Side-chain edits in a minibinder against a CENP-V/GFA domain-containing protein

The target is a CENP-V/GFA domain-containing protein from Pseudomonadota.

Target sequence: MIHRGSCLCGGVRYEIAGALTDVLNCHCSMCRKLHAAAFRTRAKVRTADWKTLCGEHLLSFYESSPGEWKSFCSVCGSSLFTRFDADPQVLGFPLGTLDTDPQVSASRHVFVASKAPWFTITDALPRHETY

Starting binder: SREIRDMIRKLRRVIRALRRLKRNAGGGDGRDQIAHVIIMIREALEMFHELIEEDARRHGGRSRNYHEYLRALEELRREFKEAAQ

The two are predicted to dock like this:
Amino acid sequence: MIHRGSCLCGGVRYEIAGALTDVLNCHCSMCRKLHAAAFRTRAKVRTADWKTLCGEHLLSFYESSPGEWKSFCSVCGSSLFTRFDADPQVLGFPLGTLDTDPQVSASRHVFVASKAPWFTITDALPRHETY
Amino acid sequence: SREIRDMIRKLRRVIRALRRLKRNAGGGDGRDQIAHVIIMIREALEMFHELIEEDARRHGGRSRNYHEYLRALEELRREFKEAAQ
Repeated sequence: MIHRGSCLCGGVRYEIAGALTDVLNCHCSMCRKLHAAAFRTRAKVRTADWKTLCGEHLLSFYESSPGEWKSFCSVCGSSLFTRFDADPQVLGFPLGTLDTDPQVSASRHVFVASKAPWFTITDALPRHETY
Repeated sequence: SREIRDMIRKLRRVIRALRRLKRNAGGGDGRDQIAHVIIMIREALEMFHELIEEDARRHGGRSRNYHEYLRALEELRREFKEAAQ
């Protein structure tokens, strides 16, 4: 299955030719600030399956924690992939930038200890305080 | 090889950063940052053994480099355990 996504302004477009794994809702404080949201739904993908189709020059990077680099579009701010220094064969990315239906959903909530106080989890998915 | 040595260097850097982060962390962001680093290092150390075995297969199992890499892996595991508590 091929997945396609883009940033808000359309300047960065990407394609994933592979499986999405470890799909989860992350409630950590950094995800809440980075995405201005109650949580981020995120998948992992093999770095080899990711292809930036255009706009690579628009990508900027922020080290949100040591060795974890969040990429984003320098024009519109959309968060794209996350690179891990100690695990370069894997990328993380938010499902929210997909333009196609991945036909997967989150299997659990992580970092619930940092959950936004104004948001209530109403599903029956497993909840983990950190991971 | 160069890939393995790069990985050792990167793992040492993030383990040292974990120690500094734990000394200096305050508030919720610090707690979550620490957890993210621990998770990344733990997952990376599991994969590192596989990388060492693959490197040995590609290079005919050169015993000196192989044992050097395994020793480095054991040192990294020990340093991580100490830094993570």

All structures and binding outcomes here are computed predictions, not measurements.

1. R31G/A35T gives a large predicted loss against the starting binder, which is the first parent. Both edits lie in binder helix 2, where Ala35 rests against target Phe111 and Arg31 has no lasting target contact. The variant cannot be placed reliably on the target. Threonine may crowd Phe111, or glycine may loosen the helix.

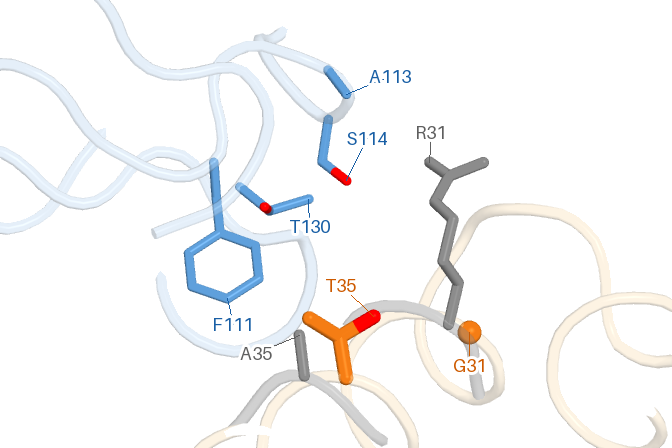
A35T and R31G near target Phe111, Ala113, Ser114 and Thr130, with old side chains in gray, new ones in orange and target residues in blue. Dashes in these pictures mark polar contacts in a single prediction; the description keeps to bonds found in a majority of the models.

2. A17E/Q33D/R77E is predicted to bind worse, so the parent stays. Binder Ala17 in helix 1 touches target Pro66, while Arg77 in helix 3 has no steady partner on the target. Binder Gln33 in helix 2 lies against target Met30 and Ser65 and hydrogen bonds to the Ser64 backbone. A shorter, charged aspartate might lose that bond, though the variant's structure is too uncertain to tell.

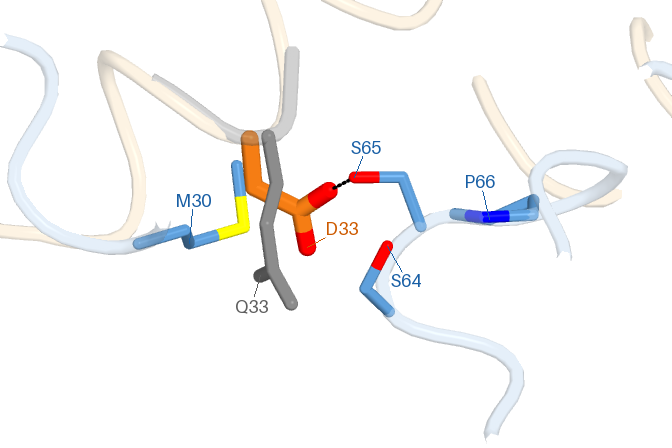
Q33D beside target Met30, Ser64, Ser65 and Pro66.

3. With D32E/Q33D/M40D, predicted affinity falls sharply. In the parent's helix 2, Asp32 hydrogen bonds to target Ser29 and Ser114, and binder Met40 covers target Gly67, Phe84 and Ala86. No dependable binding mode emerges. Putting a carboxylate on that largely nonpolar patch could be costly, as could replacing binder Gln33 again.

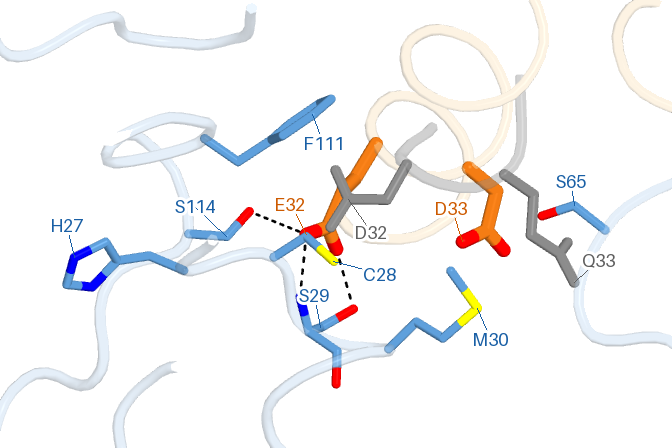
D32E and Q33D with target Cys28, Ser29, Met30, Ser65, Phe111 and Ser114.

4. L21Y/M40H is computed to be unfavorable. Binder Leu21 in helix 1 normally leans on target Pro66, and binder Met40 reaches target Phe84. Rigid rings with polar atoms may fit these spots less well than aliphatic chains, but there is no trustworthy complex in which to check.

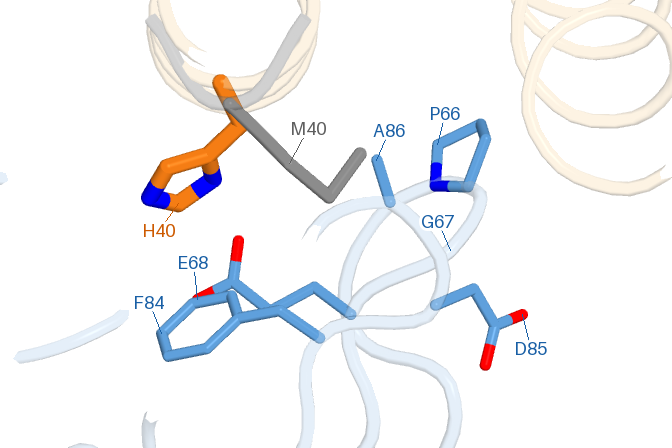
M40H among target Gly67, Glu68, Phe84 and Ala86.

5. V14Y leaves predicted binding essentially unchanged and is not kept. In helix 1, binder Val14 only grazes target Pro66 and Gly67, and tyrosine is similarly loose against target Gly67, Asp85 and Ala86. Binder Lys10 gains a hydrogen bond to the target Asp85 backbone, binder Met40 trades target Phe84 for Pro66, and binder Ala44 loses target Ala86. These changes may simply cancel.

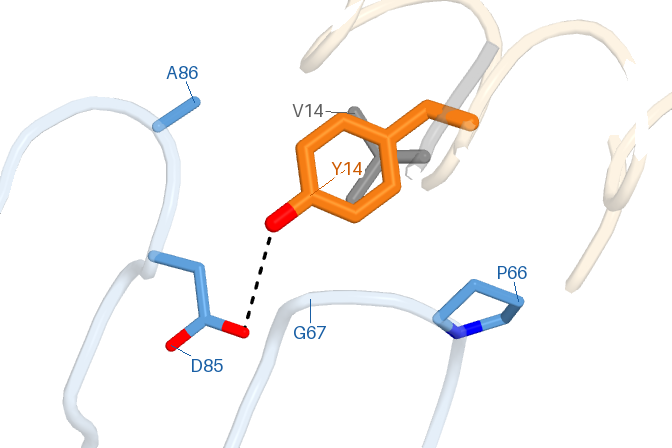
V14Y near target Pro66, Gly67, Asp85 and Ala86.

6. R13K/M40F/E43Q brings a predicted loss. The parent has salt bridges from Arg13 in helix 1 to target Asp85 and from Glu43 in helix 2 to target Lys44. Glutamine removes the charge needed for the latter, lysine shortens the reach of the former, and phenylalanine adds bulk at binder position 40. Any of these could matter, and the variant's placement is unresolved.

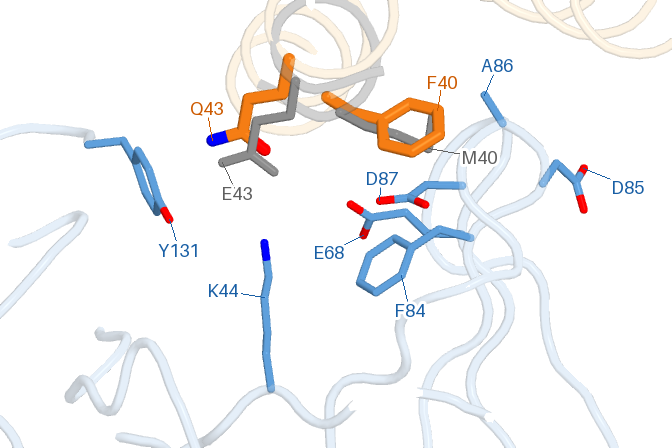
M40F and E43Q with target Lys44, Glu68, Phe84, Asp87 and Tyr131.

7. L11M/Q33Y is predicted to bind much worse. Binder Leu11 in helix 1 only brushes target Ala86, whereas binder Gln33 fits against target Met30 and the Ser64 backbone. That makes the bulky tyrosine the likelier cause, although the edits come together and yield no reliable complex.

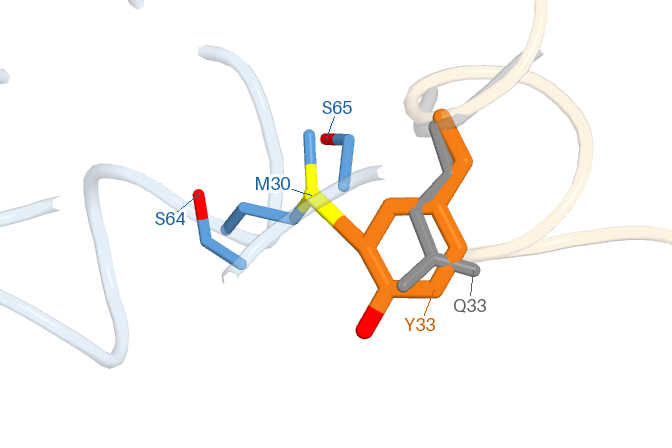
Q33Y next to target Met30, Ser64 and Ser65.

8. Predicted affinity falls with L51S. Binder Leu51, late in helix 2, makes only glancing contact with target Gln89, and the serine variant has no well-defined position on the target. The contacts do not explain this result, though leucine may help hold the binder's own helices together.

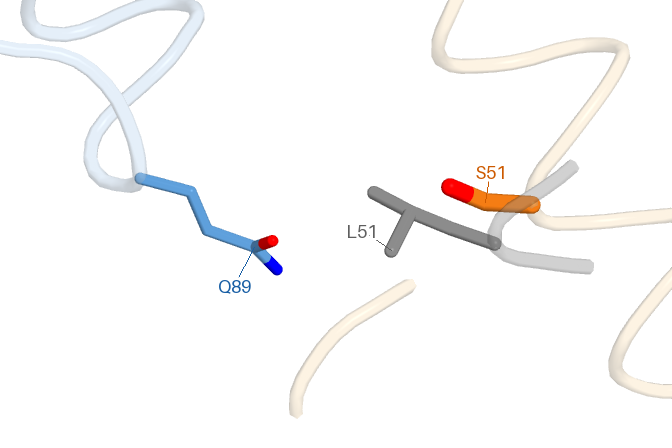
L51S near target Gln89.

9. K10R gives a predicted gain and becomes the parent. In helix 1, binder Lys10 hardly reaches target Asp85, but arginine hydrogen bonds to that residue's backbone and lies against target Pro88. Binder Asp32 also picks up contact with target Phe111. This single edit owns the gain, plausibly because the longer side chain and flat guanidinium group can both donate a hydrogen bond and cover the target loop.

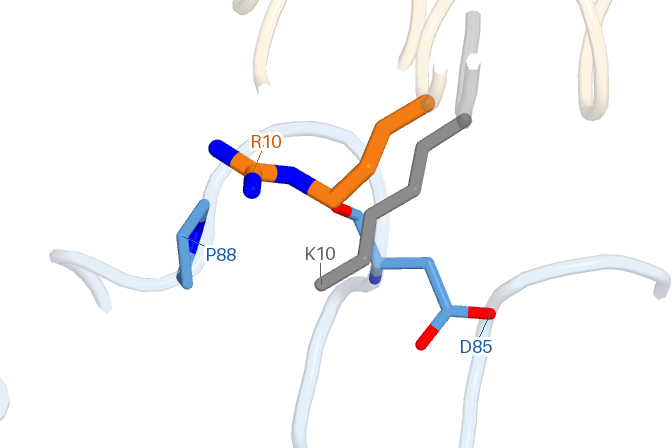
K10R with target Asp85 and Pro88.

10. I39H/M40T, made on the K10R parent, is computed to be unfavorable. Binder Ile39 in helix 2 spans target Phe111 and Tyr131, while histidine keeps only Tyr131. Binder Thr40 hydrogen bonds to target Glu68 but gives up methionine's packing, and binder His36 switches its hydrogen bond from Glu68 to Tyr131. The new polar contacts apparently do not repay the lost nonpolar ones.

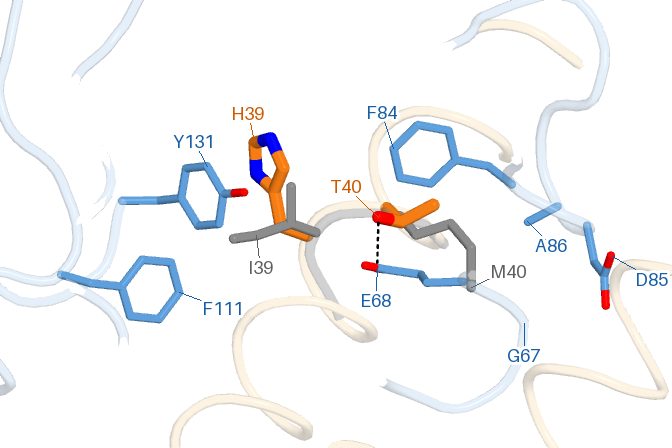
M40T and I39H with target Glu68, Phe84, Ala86, Phe111 and Tyr131.

11. D29L/D32G produces a large predicted loss. In the parent, loop residue Asp29 hydrogen bonds to target Ser29 and forms a salt bridge with target Lys33, while binder Asp32 bonds to target Ser29 and Ser114. Neither leucine nor glycine can supply those side-chain interactions, which may be why no convincing complex is found.

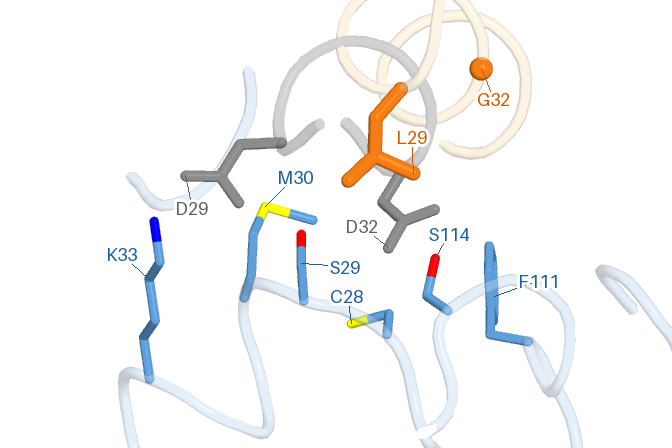
D32G and D29L, laid onto the parent's pose, near target Cys28, Ser29, Lys33, Phe111 and Ser114.

12. M7R/L11I is predicted to bind better, and both helix 1 edits are carried forward. In this parent, Met7 only skims target Ala86, whereas arginine reaches target Pro88 and hydrogen bonds to Gln89. Binder position 11 stays in marginal contact with Ala86, and binder Val14 now settles against that residue. The long, polar arginine looks like the main contributor, but its effect is not isolated.

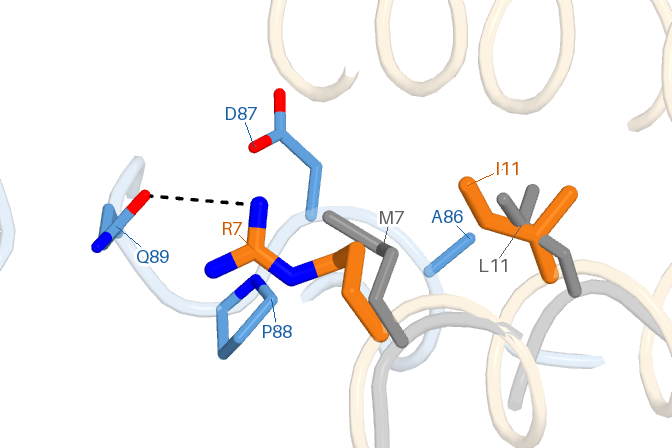
M7R and L11I beside target Ala86, Asp87, Pro88 and Gln89.

13. With D32E/M40N/M47D, predicted affinity rises, and this variant becomes the parent. Binder Glu32 retains the bonds to target Ser29 and Ser114 and adds packing against Ser29 and Met30. Binder Asn40 hydrogen bonds to target Glu68 while still touching Phe84. Farther along helix 2, binder Asp47 meets target Asp87 more closely than methionine did, despite their like charges. Binder Ile11 closes onto target Ala86, while binder Ala17 loosens from target Pro66 and binder Asp29 loses its hydrogen bond and salt bridge. A better fit at 32 and 40 may outweigh these costs, but no single edit can be credited. D32E also appears in variant 3, suggesting that the loss there depends on its companions or its parent.

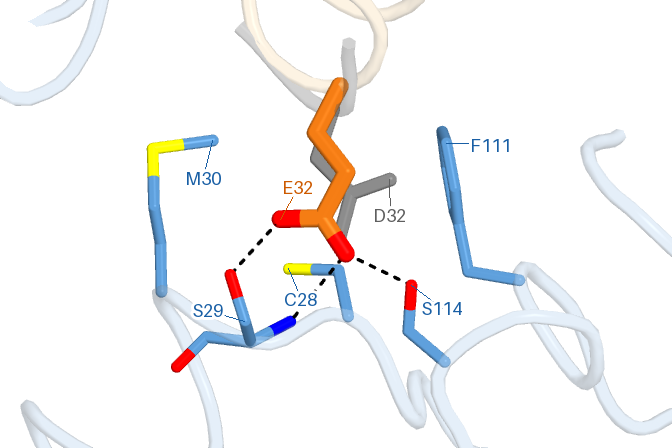
D32E with target Cys28, Ser29, Met30, Phe111 and Ser114.

14. L21F/N40I is computed to be strongly unfavorable. Binder Phe21 still meets target Pro66, and binder Ile40 still meets target Phe84, but the bond to Glu68 disappears and the binder shifts. Binder Arg7 lets go of target Pro88 and Gln89. Binder Arg10 loses its bond to the target Asp85 backbone, gaining contact with Ala86 and a salt bridge to Asp87. Branched isoleucine may suit the space beside Glu68 poorly, or the larger ring at 21 may displace helix 1.

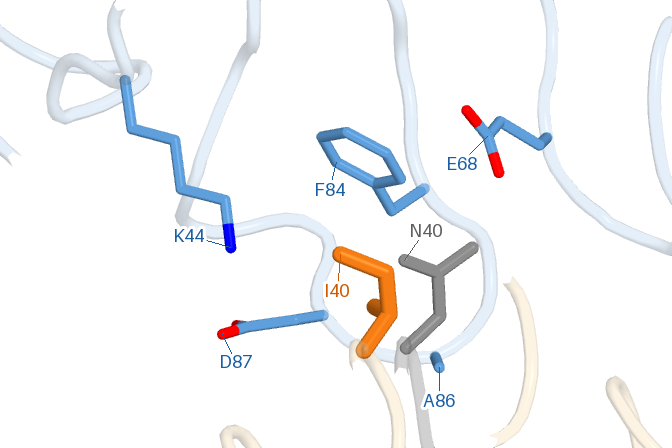
N40I among target Lys44, Glu68, Phe84, Ala86 and Asp87.

15. R7V/A17V/E32K is predicted to bind far worse, leaving the parent in place. Valine at binder position 7 cannot reproduce arginine's bond to target Gln89, and binder Ala17 has little contact to lose. Lysine at binder position 32 reverses the charge where glutamate accepts hydrogen bonds from target Ser29 and Ser114. That mismatch is a plausible cause, though the new contacts cannot be modelled with confidence.

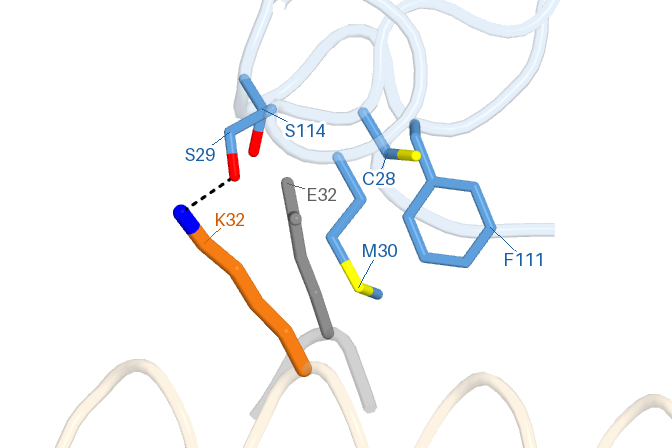
E32K near target Cys28, Ser29, Met30, Phe111 and Ser114.

16. For E32K/E43M/D47A, predicted affinity falls steeply. Besides reversing the charge at binder position 32, the variant removes binder Glu43, which pairs with target Lys44 and hydrogen bonds to Tyr131. Alanine also trims the side chain touching target Asp87. No reliable arrangement results, so any relief of repulsion near target Asp22 and Asp87 seems too small to compensate.

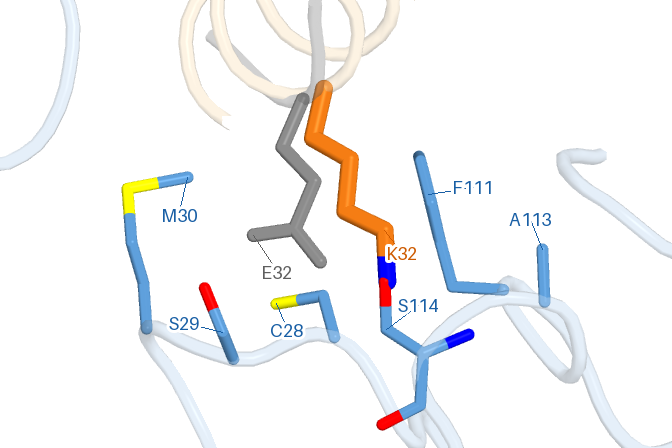
E32K, laid onto the parent's pose, with target Cys28, Ser29, Met30, Phe111 and Ser114.

The best design overall is variant 13, which carries M7R/K10R/L11I/D32E/M40N/M47D and is predicted to bind far better than the starting binder.

Final binder: SREIRDRIRRIRRVIRALRRLKRNAGGGDGREQIAHVIINIREALEDFHELIEEDARRHGGRSRNYHEYLRALEELRREFKEAAQ

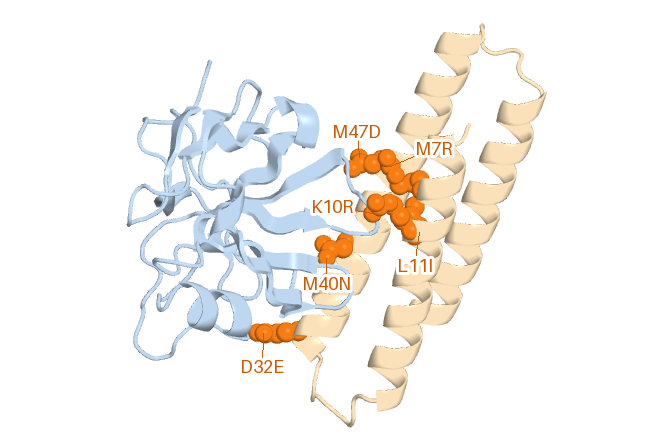
The whole final complex, with the target in pale blue, the binder in pale orange and side chains that differ from the start as orange spheres.

The predictions favor a binder whose helix 1 presents arginines at 7 and 10 to the target stretch from Asp85 to Gln89, combining hydrogen bonds with packing on Pro88. The evidence is cleanest for Arg10. Aliphatic side chains complete this side of the interface, with binder Ile11 and Val14 on target Ala86, and binder Leu21 and Val37 on target Pro66.

On helix 2, they favor a carboxylate at 32 for target Ser29 and Ser114, glutamine at 33 for the target Ser64 backbone, and glutamate at 43 for target Lys44. Binder Ala35, His36 and Ile39 cover target Phe111. At binder position 40, the best design has an asparagine that both bonds to target Glu68 and touches Phe84, whereas threonine and isoleucine each do only one of these.

Binder changes to avoid, going by the predicted losses, are lysine or glycine at 32, aspartate or tyrosine at 33, aspartate or a ring at 40, an uncharged residue at 43, serine at 51, and the pairs R31G/A35T, I39H/M40T and L21F/N40I. Apart from L51S, these warnings come from combined edits, so the cost of each individual change remains an inference.